# Side-chain swaps in a minibinder against a Chloroflexota diphosphokinase

The target was 2-amino-4-hydroxy-6-hydroxymethyldihydropteridine diphosphokinase from Chloroflexota.

Target sequence: MATIYISLGSNQGDLLYNLQRAKEVLQHRQWVVLDVCSPIYVSEPWGKINQPWFLNQVCRAQTELSPRALIRFFRAIEYDMGRRHDEEERWGPRIIDIDLLDYDGRVEKDHIVEVPHPRLHERRFVLVPLNDIAPDWRHPVLGKTAAELLAACPDTSKVHPL

Starting binder sequence: SREERRRKLARILFEVYLFIQLEGNVDEPGDRREIEEIYREMTREFPGGEAEIRRYFPPDSEEGRQHREIYRLLLELIRRIEALRR

Co-folded model of the target and the binder:
Amino acid sequence: MATIYISLGSNQGDLLYNLQRAKEVLQHRQWVVLDVCSPIYVSEPWGKINQPWFLNQVCRAQTELSPRALIRFFRAIEYDMGRRHDEEERWGPRIIDIDLLDYDGRVEKDHIVEVPHPRLHERRFVLVPLNDIAPDWRHPVLGKTAAELLAACPDTSKVHPL
Amino acid sequence: SREERRRKLARILFEVYLFIQLEGNVDEPGDRREIEEIYREMTREFPGGEAEIRRYFPPDSEEGRQHREIYRLLLELIRRIEALRR
């Protein structure tokens, strides 16, 4: 059993439904059990001015899945809900995006797994909701808490509770 | 407990299923290592193989049939890995 943090994002279709559906599918058969989720946040798009705003949420969960199996599970959910990584434009709209932020404090990088997430500390749409549920969570490489990372984050994007 | 062991067996087979569904490729060293690690856990925890699956999941159930199929696919992936080493 490992404690993990995951990031959920959606900017296409019915955004609230997409977040709720992803959480339902994640927990089906209890391979992932959500402990707590942040409030849902509205995030400014960056990079593409005419892109819709995102809804973002961070959850803490428990899982028995290995890090690699967990990433494959996230991709399967994204694919089934309409996202395909091989066709994704860098700045295009997304239906659902499920990212692994942290896996039990491990530091690991291979062809499909990278934990802690390599850009979490640069993203307000991750750090704001993460800080809401776990301000004392400590980044295993940078040694800083979620609260400290948020305070130092260079990203100036607006992120507001829904 | 028996329910804890049944759940562990289901998890191992779900990880194989995810590997196959997401087009895992044993020619890739990382993917090969992944499936080998799953196989090591399977053989260590459930040395009876298909007989263990029949013990924990009713043989005529849909779940039981799916689990046995996934296990046979795991064995095929391992055979392919062994062939690559020759």
């Amino acid at each position: 059993m490992a404690t993990i943090y995951i990031s959920l994002g959606s900017n296409q279709g019915d955004l609230l439904y997409n977040l709720q559906r992803a959480k339902e599918v994640l927990q089906h058969r209890q391979w992932v059990v959500l402990d707590v989720c942040s409030p849902i946040y509205v995030s400014e798009p960056w990079g593409k001015i005419n892109q819709p705003w995102f809804l973002n949420q961070v959850c803490r969960a428990q899982t028995e899945l290995s890090p690699r199996a967990l990433i494959r599970f996230f991709r399967a959910i994204e694919y089934d809900m309409g996202r395909r990584h091989d066709e994704e434009e860098r700045w295009g709209p997304r239906i659902i995006d499920i990212d692994l932020l942290d896996y039990d404090g491990r530091v690991e990088k291979d062809h499909i797994v990278e934990v802690p997430h390599p850009r979490l500390h640069e993203r307000r749409f991750v750090l704001v909701p993460l800080n809401d549920i776990a301000p004392d969570w400590r980044h295993p490489v940078l040694g800083k808490t979620a609260a400290e990372l948020l305070a130092a984050c260079p990203d100036t994007s607006k992120v507001h509770p829904l | 407990s028996r329910e804890e062991r049944r759940r562990k067996l289901a998890r191992i087979l779900f990880e194989v299923y995810l590997f196959i569904q997401l087009e895992g490729n044993v020619d890739e060293p990382g993917d090969r290592r992944e499936i080998e690690e799953i196989y090591r856990e399977m053989t260590r925890e459930f040395p009876g193989g298909e007989a263990e699956i029949r013990r924990y999941f009713p043989p005529d159930s849909e779940e039981g049939r799916q689990h046995r199929e996934i296990y046979r696919l795991l064995l095929e992936l391992i055979r392919r890995i062994e062939a690559l080493r020759r």

All structures and binding effects were computed rather than measured, and should be read as predictions.

## Trial 1

Phe19→Met + Asp31→Asn was predicted to be unfavorable for binding. Binder Met19 lay against target Arg72, as the phenylalanine had. Binder Asn31 hydrogen-bonded to target Arg72 and His111, but its neutral amide could not keep the aspartate's salt bridge to Arg72. The missing charge was a plausible cause, although neither swap was tested alone. The starting design remained the parent.

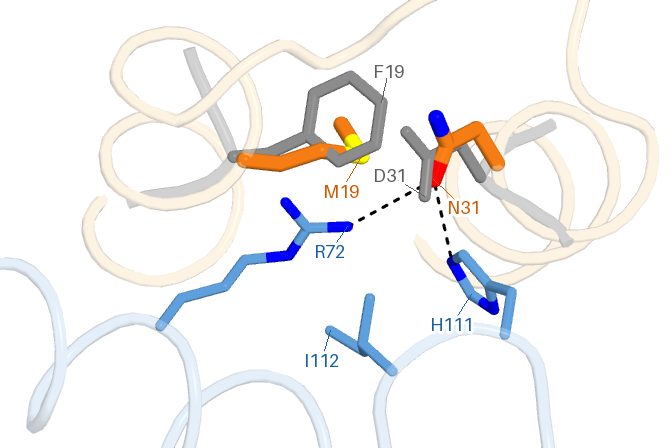
Phe19→Met + Asp31→Asn near target Arg72 and His111, with old side chains in gray, new ones in orange and target residues in blue. Throughout, dashed lines are the polar contacts of just the one model drawn; the text counts only contacts that most of the models share.

## Trial 2

When it came to Arg7→Glu, predicted binding got worse. In the binder's first helix, Arg7 had hydrogen-bonded to the backbone of target Gln30, rested on Trp31 and formed a salt bridge with Glu64. Glutamate only grazed target Arg29 and Trp31, probably because a shorter, negative side chain could neither donate that hydrogen bond nor pair with Glu64.

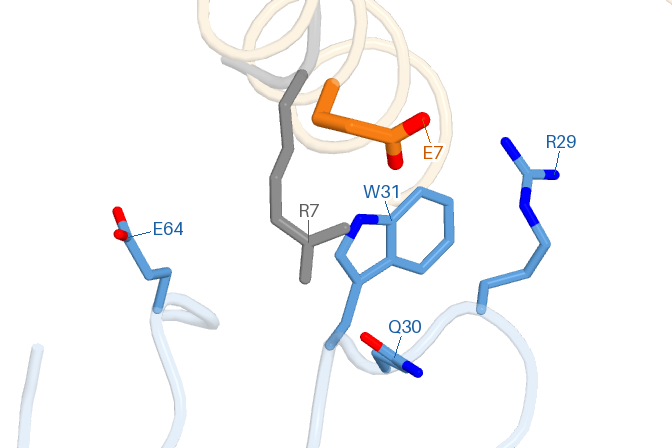
Arg7→Glu with target Arg29, Gln30, Trp31 and Glu64.

## Trial 3

Consider Phe14→Leu + Asp31→Glu. Relative to the parent, predicted affinity was greatly lowered. Phe14, in the binder's first helix, had spanned a hydrophobic patch of target Trp31, Leu65 and Phe73, whereas leucine reached only Trp31. In the second helix, binder Glu31 kept the negative charge but lost the salt bridge to target Arg72 and the hydrogen bond to His111. Either swap could have contributed.

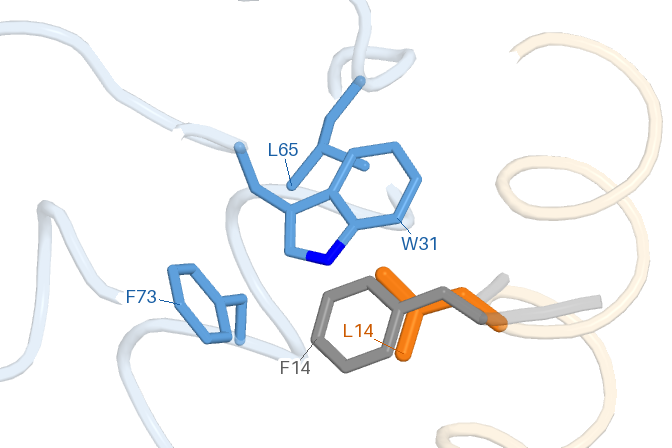
Phe14→Leu with target Trp31, Leu65 and Phe73.

## Trial 4

The computed effect of Gly30→Glu was roughly neutral for binding. The glycine, in the binder's second helix, had scarcely met target His111. Glutamate hydrogen-bonded to that residue's backbone but also pressed against the negatively charged target Asp110, so attraction and repulsion may have cancelled. The parent was unchanged.

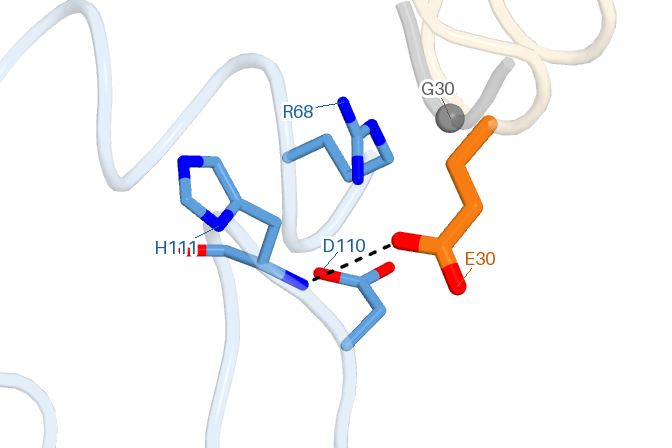
Gly30→Glu with target Arg68, Asp110 and His111.

## Trial 5

With Glu15→Phe + Glu37→Tyr, predicted binding got much worse. Binder Glu15 had hydrogen-bonded to the backbone of target Ser66 and touched Ala69, while binder Glu37 only brushed target Arg68. A phenylalanine side chain could not supply that hydrogen bond, but the variant could not be placed reliably on the target, leaving the cause uncertain.

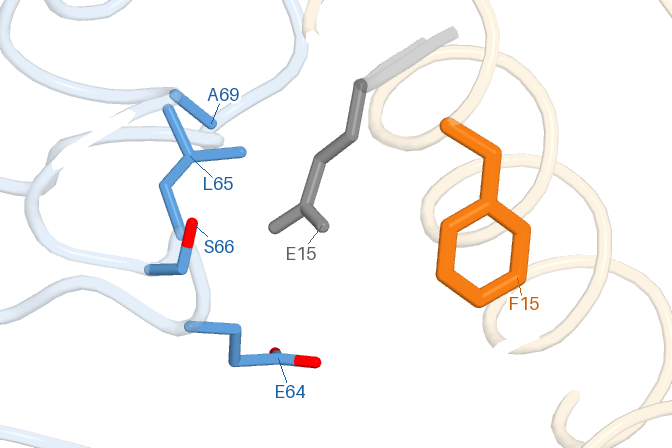
Glu15→Phe, overlaid on the parent's pose, with target Glu64, Leu65, Ser66 and Ala69.

## Trial 6

Consider Glu23→Asp. Relative to the parent, predicted affinity was raised. The swap shortened an acidic side chain in a binder loop by one methylene group. Neither residue made steady contact with the target, so the contacts did not explain the gain. This variant became the parent.

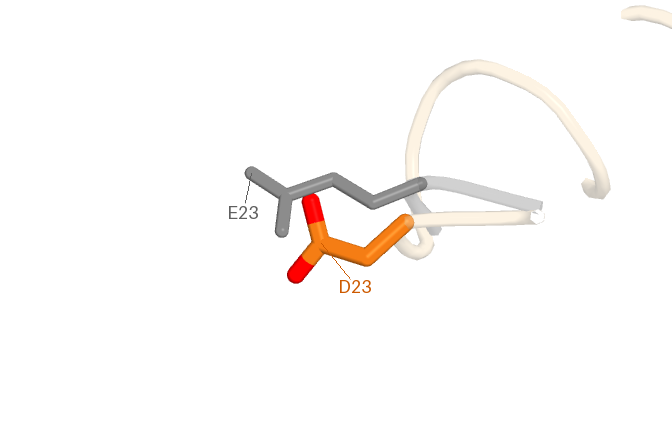
Glu23→Asp, with no target residue near enough to be drawn.

## Trial 7

Glu15→Leu + Glu37→Asp was predicted to be strongly unfavorable for binding, and no dependable binding arrangement emerged. Leucine removed the binder carboxylate that had accepted a hydrogen bond from the backbone of target Ser66. Binder Glu37 had no stable target contact in the parent, which made position 15 the likelier, though unproven, source of the loss.

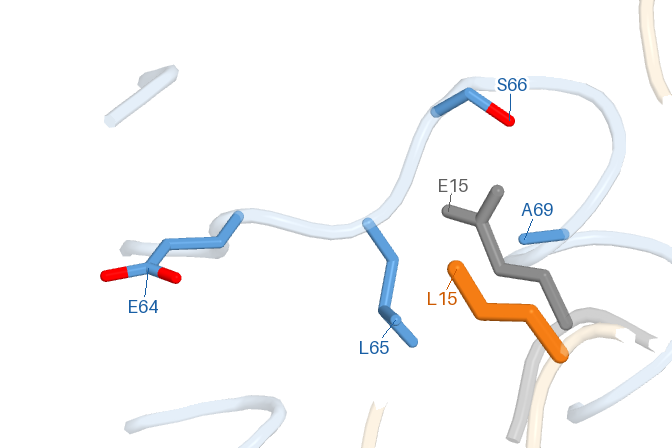
Glu15→Leu with target Glu64, Leu65, Ser66 and Ala69.

## Trial 8

When it came to Arg11→His + Glu37→Tyr, modelled binding got much worse. Arg11, in the binder's first helix, had lain against target Trp31 and Glu64. A shorter, stiffer histidine may have fitted that surface poorly, but the variant's placement was uncertain and the tyrosine's contribution could not be separated.

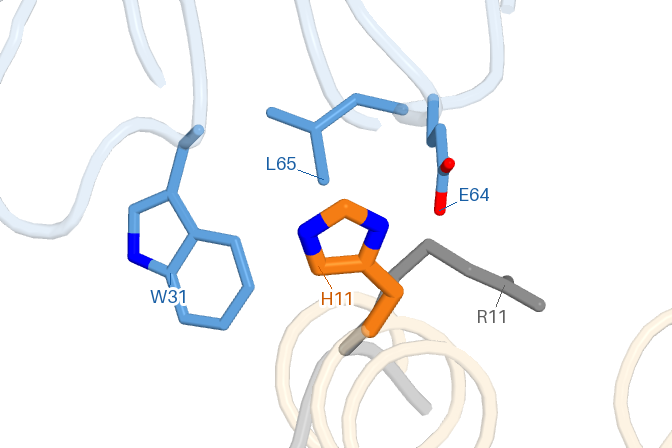
Arg11→His with target Trp31, Glu64 and Leu65.

## Trial 9

Consider Phe14→Ile. Predicted affinity fell far below the parent's. Isoleucine kept contact with target Trp31 but lost Leu65 and Phe73, and a salt bridge between binder Glu63 and target Arg29 also disappeared. This single swap suggested that hydrophobicity was not enough, and that the patch needed the reach and flat face of the aromatic ring.

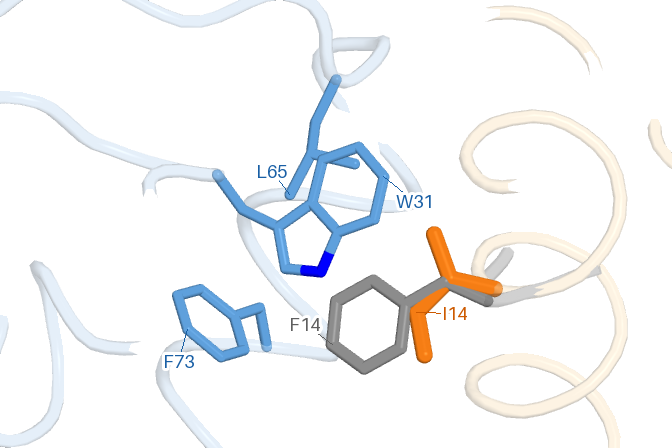
Phe14→Ile with target Trp31, Leu65 and Phe73.

## Trial 10

The computed effect of Arg11→Lys + Leu18→Trp was strongly unfavorable for binding. Leu18, in the binder's first helix, had nestled against target Ala69, Arg72 and Phe73, where tryptophan may have been too bulky. Lysine preserved the charge at binder position 11, but without a trustworthy model of the complex neither swap could be singled out.

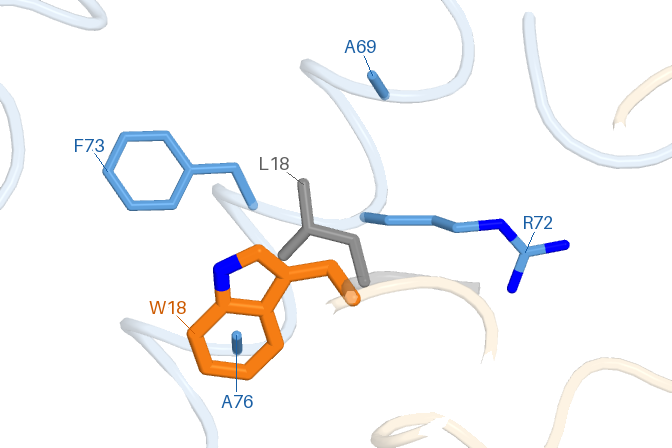
Leu18→Trp with target Ala69, Arg72, Phe73 and Ala76.

## Trial 11

With Ala10→Thr + Phe14→Arg, predicted binding got much worse. Both original binder residues had touched target Trp31, and the phenylalanine also covered Leu65 and Phe73. A charge on this hydrophobic patch, or crowding by the branched threonine, could have been responsible, but the variant had no reliable placement from which to judge.

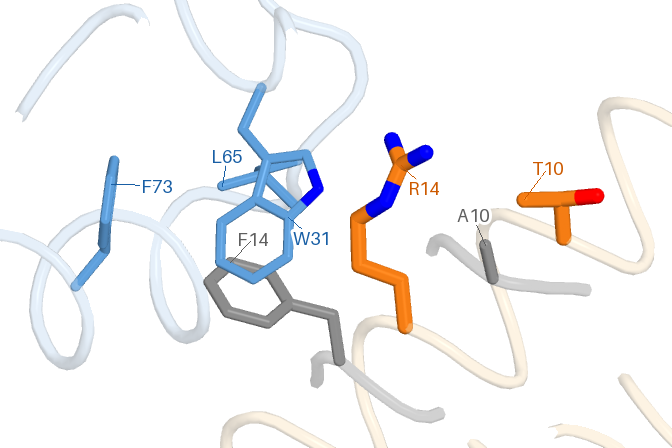
Ala10→Thr + Phe14→Arg with target Trp31, Leu65 and Phe73.

## Trial 12

Consider Phe14→Thr + Asp31→Gln. Relative to the parent, computed affinity was lowered. The small threonine retained only target Trp31 from the hydrophobic patch. Glutamine still touched target His111 but gave up the hydrogen bond to it and the salt bridge to Arg72. Both losses plausibly mattered, though the contacts did not explain why the decline was milder than in trial 9.

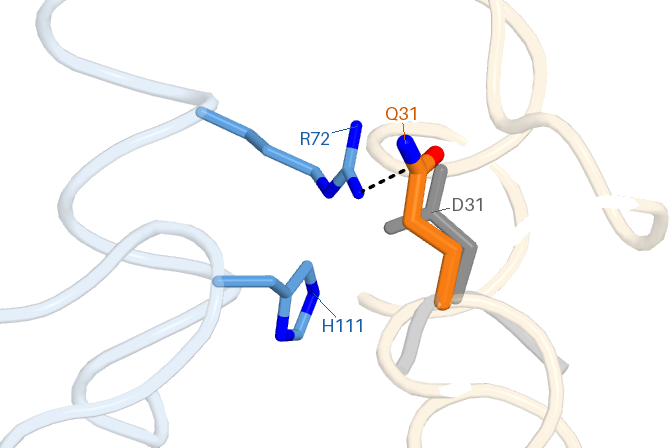
Asp31→Gln with target Arg72 and His111.

## Trial 13

Arg11→Ile was predicted to be about neutral for binding. Isoleucine rested on target Trp31 and Glu64 as arginine had, suggesting that this position depended more on packing than on charge. Binder Ala10 lost contact with target Trp31, and binder Phe19 with target Arg72, at no evident net cost. The swap was not carried forward.

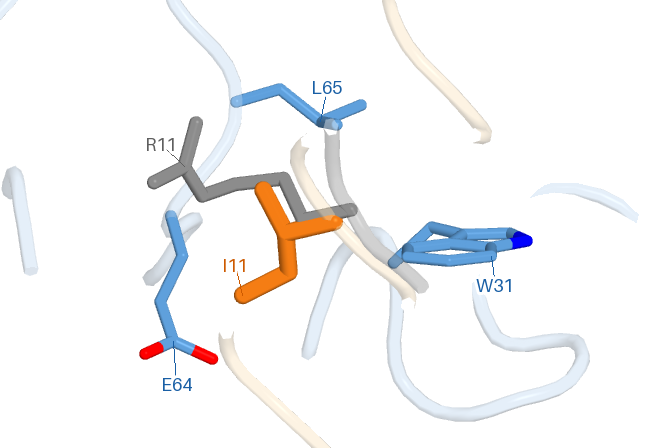
Arg11→Ile with target Trp31, Glu64 and Leu65.

## Trial 14

When it came to Phe14→Glu + Glu37→Val, predicted binding got much worse. Binder Glu14 gained a salt bridge to target Arg29 and still touched Trp31, but no longer reached Leu65 or Phe73. Binder position 37 had no lasting target contact before or after. The new ion pair probably could not replace the aromatic packing, although an effect of the valine was not excluded.

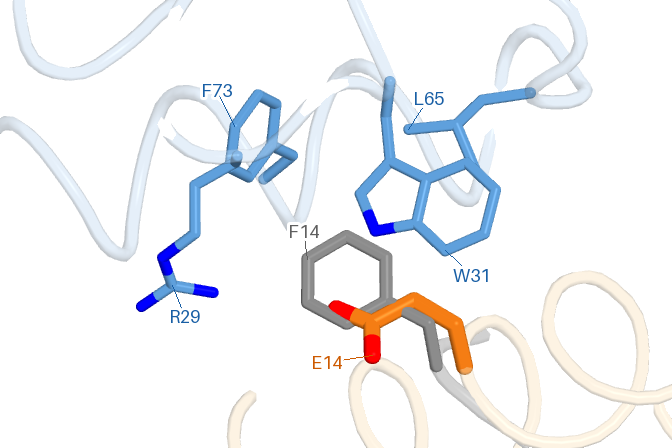
Phe14→Glu with target Arg29, Trp31, Leu65 and Phe73.

## Trial 15

Consider Gly24→Arg. Relative to the parent, predicted affinity was sharply lowered. The glycine, in a binder loop, had only skimmed target Arg72, whereas arginine set a like charge against it. Binder Arg7 and Glu15 also lost their hydrogen bonds to the target backbone, suggesting that repulsion or added bulk had disturbed the wider interface.

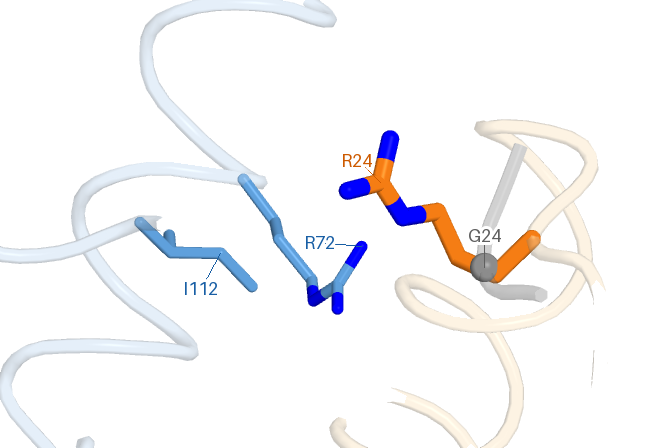
Gly24→Arg with target Arg72 and Ile112.

## Trial 16

The computed effect of Leu22→Val + Gly30→Glu was favorable for binding. In the binder loop, Val22 kept a backbone hydrogen bond to target Arg72 and packing against Arg72 and Ala76, while giving up Arg75 and Tyr79. Binder Glu30 hydrogen-bonded to target His111 and formed a salt bridge with Arg68 not seen in trial 4, perhaps offsetting its closeness to Asp110. Gly30→Glu alone had been neutral in an earlier parent, so the gain could have come from the valine or from the combination. This variant became the parent.

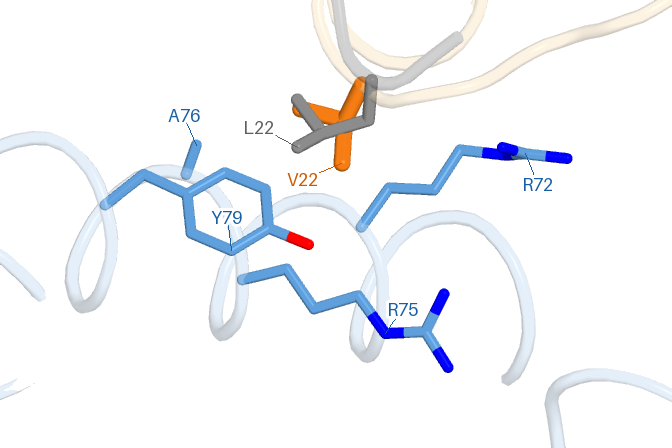
Leu22→Val with target Arg72, Arg75, Ala76 and Tyr79.

## Trial 17

With Glu62→Pro, predicted binding stayed about where it was. Neither residue at this site in the binder's fourth helix engaged the target steadily, which may explain the tolerance despite proline's tendency to disrupt helices. The parent was retained.

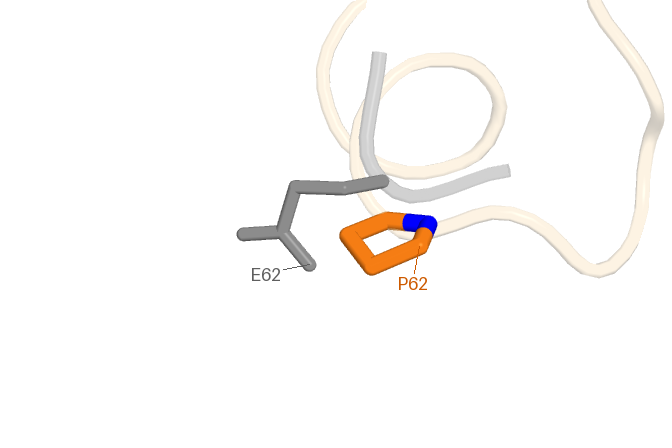
Glu62→Pro, with no target residue close enough to be shown.

## Trial 18

Consider Arg7→Lys + Phe19→Asp. Relative to the parent, predicted affinity was greatly lowered. Binder Lys7 kept the contact with target Trp31 and the salt bridge to Glu64, but lacked arginine's hydrogen bonds to the backbone of target Arg29 and Gln30. Binder Asp19 gained a salt bridge to target Arg72, while binder Val22 lost its backbone hydrogen bond to that residue. The lost bonds may have outweighed the new ion pair, but neither swap was isolated.

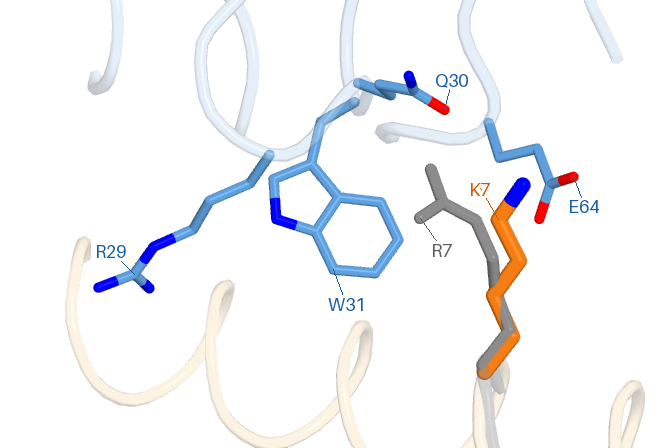
Arg7→Lys with target Arg29, Gln30, Trp31 and Glu64.

## Final design and target preferences

The best design came from trial 16 and carried Leu22→Val + Glu23→Asp + Gly30→Glu. It was predicted to bind far better than the starting design, with a confidently modelled interface.

Final binder sequence: SREERRRKLARILFEVYLFIQVDGNVDEPEDRREIEEIYREMTREFPGGEAEIRRYFPPDSEEGRQHREIYRLLLELIRRIEALRR

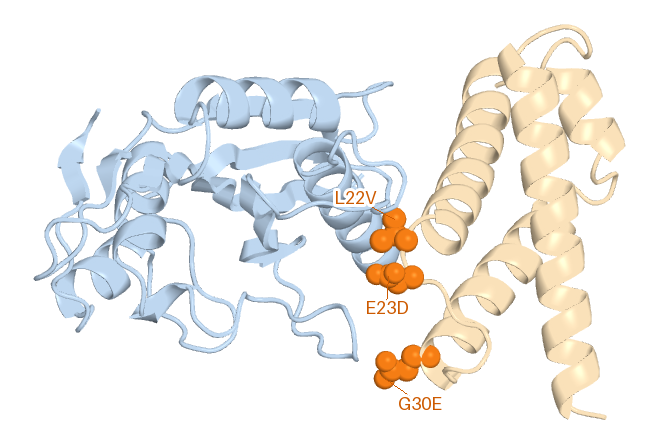
The final complex, with the target in pale blue, the binder in pale orange and side chains that differ from the start as orange spheres.

In the binder's first helix, the predictions favored aromatic Phe14 across target Trp31, Leu65 and Phe73, and Arg7 for reaching both target Glu64 and the backbone of Arg29 and Gln30. On evidence from paired swaps only, they also favored keeping binder Glu15 at the backbone of target Ser66 and a moderately sized Leu18 against target Ala69, Arg72 and Phe73. Binder position 11 accepted arginine or isoleucine.

Beyond that helix, the favored binder had Val22 and Asp23 in the loop and an acidic cluster of Glu30, Asp31 and Glu34 facing target Arg68, Arg72 and His111. The predictions argued against non-aromatic residues at binder position 14, a reversed charge at 7 and arginine at 24 beside target Arg72. More tentatively, they disfavored hydrophobic residues at binder position 15, extra bulk at 18, and lengthening or neutralizing Asp31.